# A minibinder on a bacterial nuclear transport factor 2 family protein

The binder covered a surface formed by the strands and an adjoining helix of its target, a bacterial protein of the nuclear transport factor 2 family. Aliphatic and aromatic side chains lay there among polar and charged ones. The binder was a 94-residue miniprotein with three helices. All structures here were predicted, and all outcomes were computed from their interfaces rather than measured.

Target sequence: MDELTVLLDKQAIKEVTDLFSTLDDEKAVAEQMKLLTDDAEITAYMGDSLYSSMRGKADIESTFTRLLGDFDGVYHLNGQLTLNRLTRDEAEGMLYCHVVLVEKQNDKTIIHNNYGRYEDSYVKRDGRWLLRKRTARFTVTDSREQEGAASE

Starting binder sequence: SESRANTPEGRALAARAESEEGLTTADQRRIAEIQLAKFDRLEARIKRLQAKVAAVEAKGGKTKRGKRIIARLLRQIKRLFDRAYDVKLGMILT

Each round altered the current lead, the best design up to that point, and was compared with it.

## Along helix 3

The first round made the change Lys88→Asn, and the variant, set against the starting design, was a weaker predicted binder. In the binder's third helix, Lys88 had rested against target Asp70 and Phe71 and formed a salt bridge with target Glu103. With asparagine, the binder could not be placed reliably. Lysine offers a long hydrocarbon stem and a positive tip, and the short, neutral amide probably replaced neither.

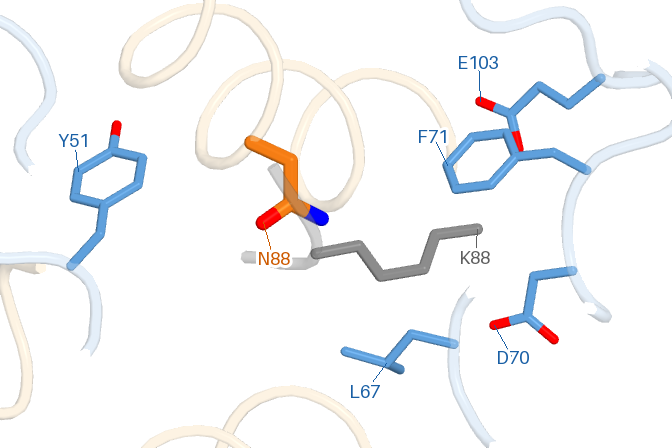
Lys88→Asn, overlaid on the earlier pose, with the old side chain gray, the new one orange and target Tyr51, Leu67, Asp70, Phe71 and Glu103 blue. Each close-up shows one of several predicted models, with close polar atoms joined by dashes; the text goes by what most predictions agree on, which may be fewer bonds.

With Leu74→Ser, the binder was predicted to associate less readily than the current lead. Leu74 had only grazed target Asn106, yet the serine variant had no dependable docked position. So light a contact hardly explained the loss. Serine is smaller and less favorable in a helix, so the binder's own structure may have suffered.

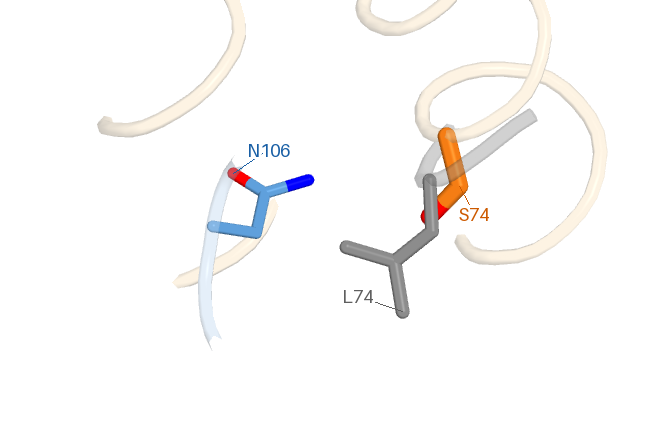
Leu74→Ser beside target Asn106.

The Met91→Leu variant's computed affinity probably stayed level with that of the current lead. Methionine had lain against Thr63 and Leu67 on the target's helix, while the branched, shorter leucine reached only Leu67. That hydrophobic contact apparently sufficed, but without a gain, Met91 stayed.

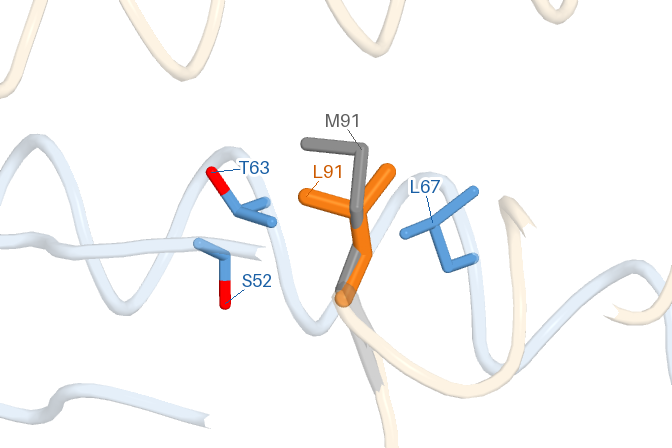
Met91→Leu with target Ser52, Thr63 and Leu67.

Carrying Leu89→Lys, the design was predicted to bind more strongly than the current lead. Leucine had touched target Met46 and Asn114, and lysine kept only Met46. Elsewhere, binder Lys78 gained a hydrogen bond to target Gln105, and binder Ile92 and Leu93 met target Leu101 and Met46, respectively. A flexible stem with a water-friendly tip may have let the end of the binder settle better. This variant became the current lead.

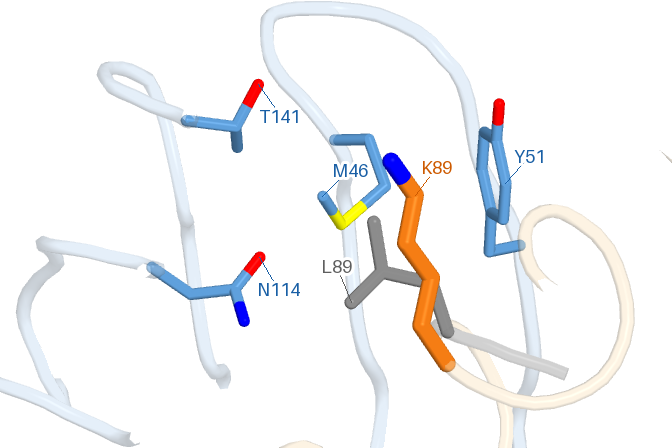
Leu89→Lys with target Met46, Tyr51, Asn114 and Thr141.

## Helix 2 and the C-terminal end

The Arg29→Glu variant was modelled as equivalent in binding to the current lead. Arg29, in helix 2, had formed a salt bridge with target Asp59. Glutamate put a negative charge beside that acid, while binder Ile31 picked up a contact with target Ser52. Water screens exposed charges, which may explain why the reversal mattered so little. Arg29 was retained.

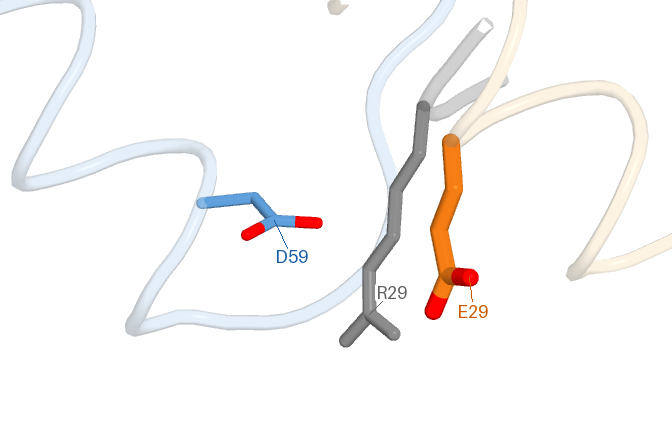
Arg29→Glu beside target Asp59.

Asp86→Glu and Leu93→Phe together gave a binder expected to associate less readily than the current lead. In helix 3, Glu86 preserved the hydrogen bond to target Tyr51 but lost the packing against it. In the binder's tail, Leu93 had nestled among target Met46, Val99, Leu101, Asn114 and Phe138, and phenylalanine no longer reached Val99. Binder Lys88 also lost the salt bridge it made to target Asp70 in the lead. A flat ring may have fitted the pocket poorly, although neither change was tested alone.

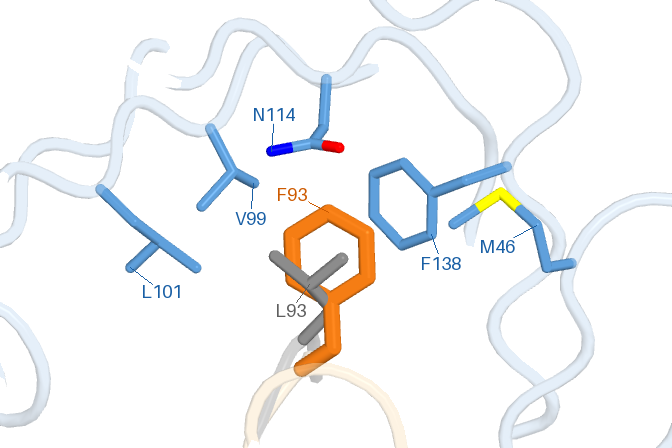
Leu93→Phe among target Met46, Val99, Leu101, Asn114 and Phe138.

With Phe39→Gln and Lys89→Met, predicted affinity probably sank below that of the current lead. Position 39, in helix 2, only brushed the target's helix with either side chain. Met89 kept target Met46 and added Asn114 and Thr141. Despite these and other gains, the binder lost salt bridges to target Asp59 and Arg66 and the hydrogen bond to target Gln105. Extra packing apparently did not cover those losses, which could not be assigned to either change.

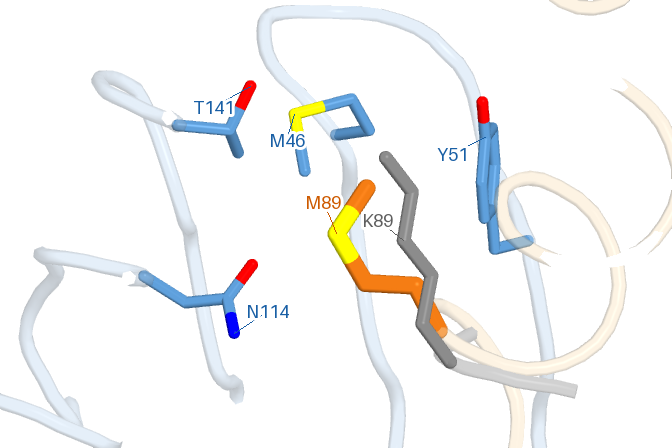
Lys89→Met with target Met46, Tyr51, Asn114 and Thr141.

Carrying Lys88→Gly, the design was a far weaker predicted binder than the current lead. The lysine had lain along target Leu67, Asp70 and Phe71 and paired with the charges of Asp70 and Glu103. No trustworthy complex emerged with glycine, which has no side chain and tends to loosen helices. Like the asparagine result, this suggested a need for reach and positive charge.

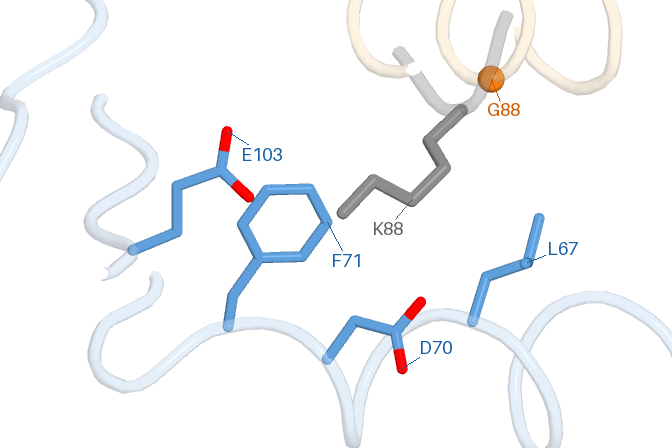
Lys88→Gly, overlaid on the earlier pose, with target Leu67, Asp70, Phe71 and Glu103.

## Around target Arg55

The Leu23→Gln variant, set against the current lead, bound more weakly in the prediction. Leu23, in the loop before helix 2, had hydrogen-bonded through its backbone to target Arg55, whereas glutamine made no lasting contact. Binder Gln28 also stopped leaning on that arginine, and binder Asp86 let go of target Tyr51. Since glutamine has the same backbone atoms, the leucine side chain had probably helped position the loop.

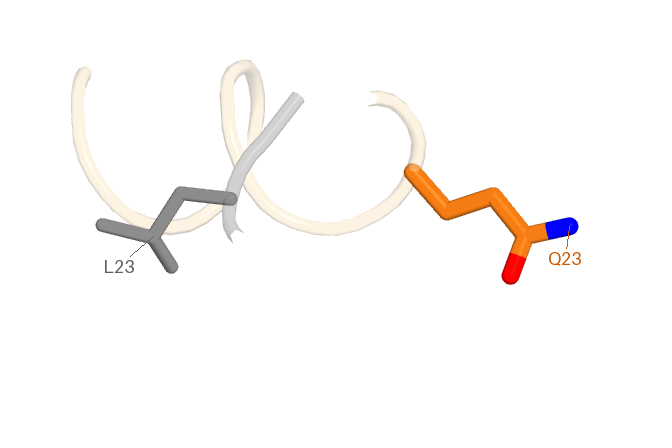
Leu23→Gln, with the old binder overlaid on the new pose and no target residue near enough to draw.

After Arg29→Tyr and Asp86→His, the binder was predicted to engage the target less readily than the current lead. Tyr29 rested against target Asp59 in place of the salt bridge. His86 only skimmed target Tyr51, giving up aspartate's hydrogen bond, and binder Lys88 lost its packing against target Asp70. Since glutamate at 29 had been tolerated, the missing salt bridge was an unlikely explanation by itself. Either new ring could have fitted awkwardly.

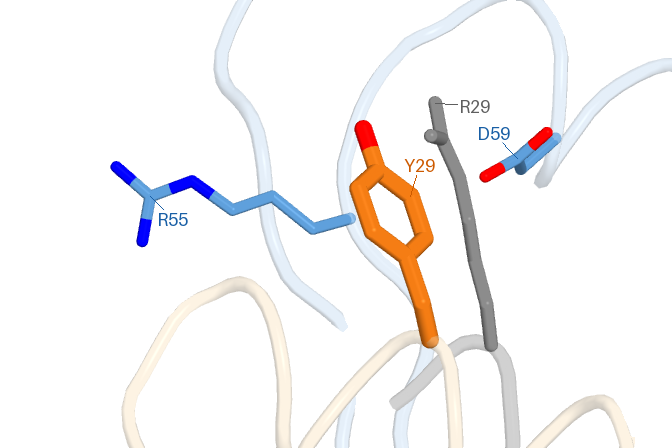
Arg29→Tyr with target Arg55 and Asp59.

The Gln28→Ala variant's expected affinity fell far below that of the current lead. From helix 2, Gln28 had hydrogen-bonded to target Glu41 and Ser53 and stretched across Ser53, Met54 and Arg55. With alanine, the binding arrangement became uncertain. A methyl group was probably too small to span these strands.

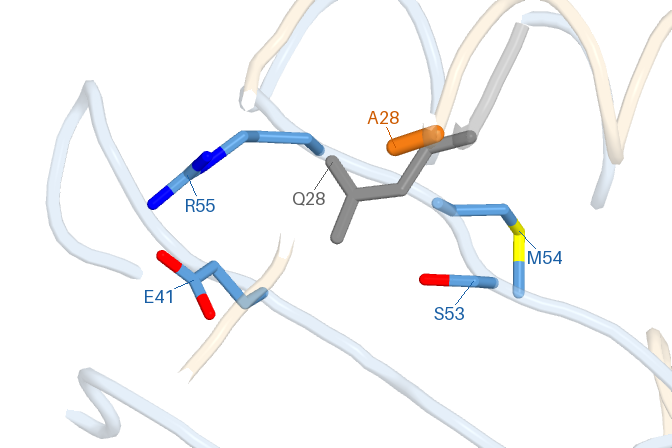
Gln28→Ala facing target Glu41, Ser53, Met54 and Arg55.

Carrying Gln28→Met and Asp86→Ala, the design was predicted to bind about as well as the current lead. Met28 covered target Glu41, Ser53, Met54 and Arg55 without glutamine's hydrogen bonds. Ala86 scarcely reached target Tyr51, and binder Met91 gained target Ser52. Beside the Gln28→Ala result, this suggested that length and packing mattered more at 28 than polarity, though the paired changes could have offset each other. Neither was kept.

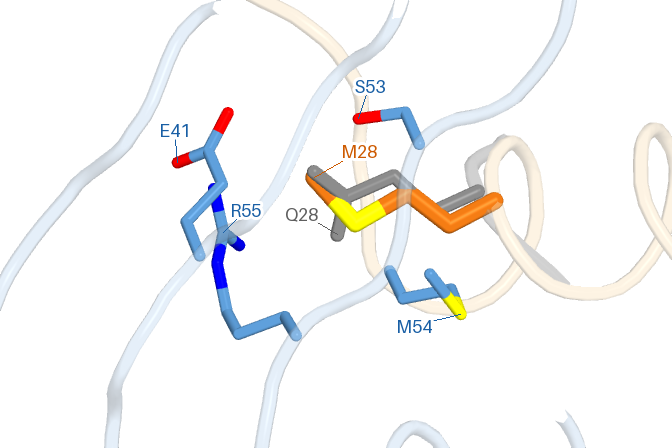
Gln28→Met facing target Glu41, Ser53, Met54 and Arg55.

## Helix 3 and the tail against the sheet

The variant with Phe81→Tyr and Leu93→Lys was a far weaker modelled binder than the current lead. Phe81, in helix 3, had leaned on target Gln105, and Leu93 had filled its largely hydrophobic pocket. The variant could not be docked with any certainty. Burying a charge at 93 was a plausible cause, but the added hydroxyl at 81 could not be ruled out.

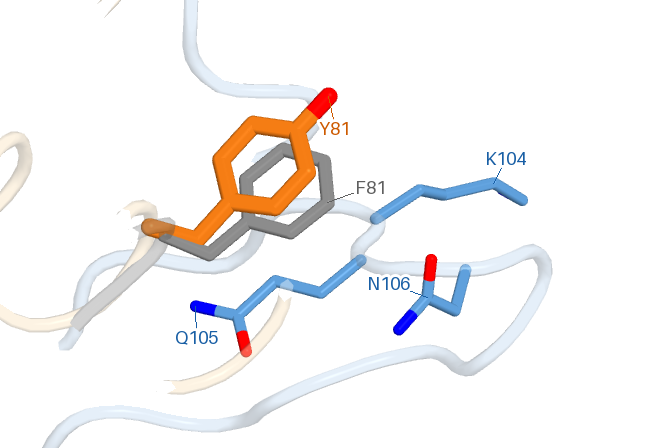
Phe81→Tyr, overlaid on the earlier pose, with target Lys104, Gln105 and Asn106.

With Leu13→Lys and Leu93→Met, association was predicted to be less favorable than for the current lead. Position 13, in helix 1, had no persistent target contact before or after. Met93 reached the same pocket residues as leucine, while binder Asp86 lost its hold on target Tyr51 and other contacts appeared. The contacts left the cause unclear. Methionine's flexibility or a disturbance of helix 1 could each have contributed.

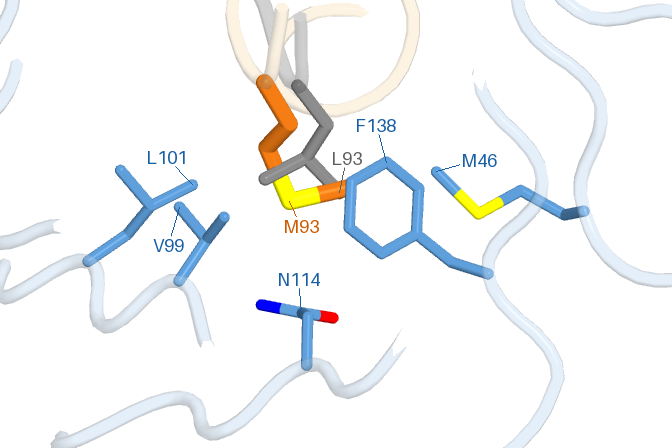
Leu93→Met among target Met46, Val99, Leu101, Asn114 and Phe138.

## The N-terminal loop

The Arg4→Val variant's predicted affinity rose far above that of the current lead. Arginine had made no stable contact with the target. Valine formed a backbone-to-backbone hydrogen bond with target Leu50 and nestled against Leu50 and Tyr51. Binder Ser3 and Ala14 joined in, touching target Tyr51 and Leu50, respectively. Valine is hydrophobic and favors an extended backbone, which probably suited pairing with this strand. The variant, carrying Val4 and Lys89, became the current lead.

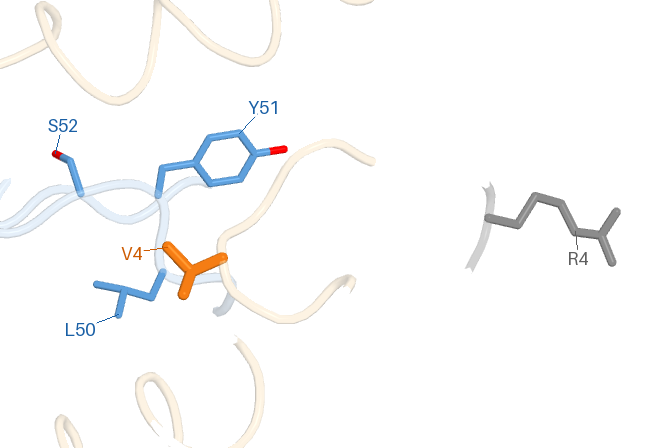
Arg4→Val, with the old binder overlaid on the new pose, beside target Leu50, Tyr51 and Ser52.

## The faces of helices 2 and 3

Carrying Ile34→Leu, the binder was probably no different from the current lead in computed strength. Neither side chain at this helix 2 position held on to the target, so exchanging similar hydrophobic residues presumably left the interface alone. Ile34 stayed.

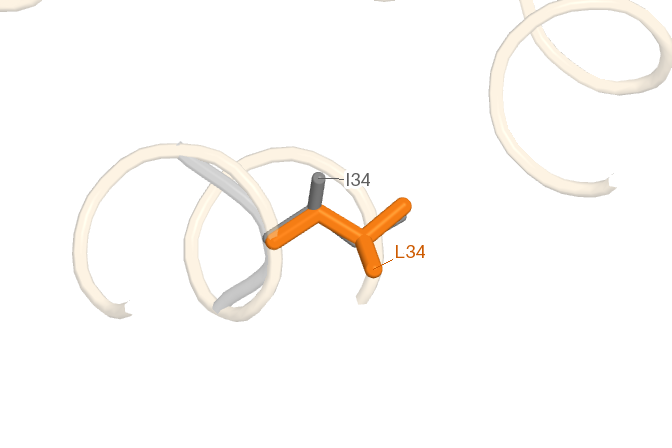
Ile34→Leu, with no target residue near enough to draw.

The variant with Ala32→Leu and Lys89→Arg, set against the current lead, was a stronger predicted binder. Where Ala32 had made no regular contact, leucine reached from helix 2 to target Met54 and Asp59. Arg89 lay against target Met46 as lysine had. Binder Thr25, Lys88 and Ile92 gained packing against target Arg55, Asp70 and Leu68, respectively, while binder Gln28 gave up target Met54. Leucine may have filled a gap while arginine preserved a long, positive side chain, but their contributions were not separated. Both were kept.

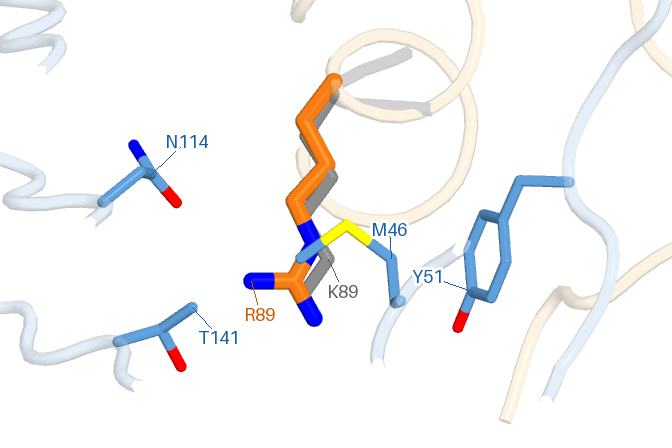
Lys89→Arg with target Met46, Tyr51, Asn114 and Thr141.

## The whole interface

The best design of the series differed from the start by Arg4→Val, Ala32→Leu and Leu89→Arg. It was predicted to bind far better than the start, with a confidently modelled interface.

Final binder sequence: SESVANTPEGRALAARAESEEGLTTADQRRILEIQLAKFDRLEARIKRLQAKVAAVEAKGGKTKRGKRIIARLLRQIKRLFDRAYDVKRGMILT

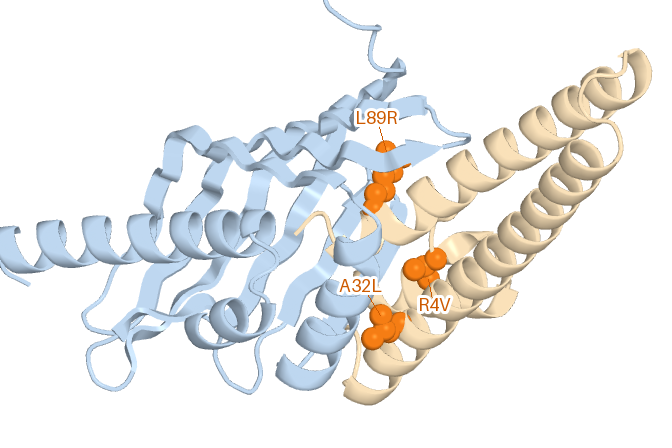
The final complex, with the target pale blue, the binder pale orange and the side chains that differ from the start as orange spheres.

The predictions favored a binder whose C-terminal end covered the target's hydrophobic surface with Tyr85, Met91, Ile92 and Leu93. They preferred lysine at binder position 88, between target Asp70 and Glu103, and a long, positive side chain at 89, beside target Met46. On helix 2, they favored a side chain at 28 long enough to span target Ser53 to Arg55, and leucine at 32, at least in company with Arg89. At position 4, they favored hydrophobic, β-branched valine against target Leu50 and Tyr51.

The predictions argued against short side chains at binder positions 28 and 88, and against polar replacements for Leu23 and Leu74, even though those side chains made little direct contact. Every variant that replaced Leu93, whether with an aromatic, flexible or charged residue, also fared worse, though always alongside another change.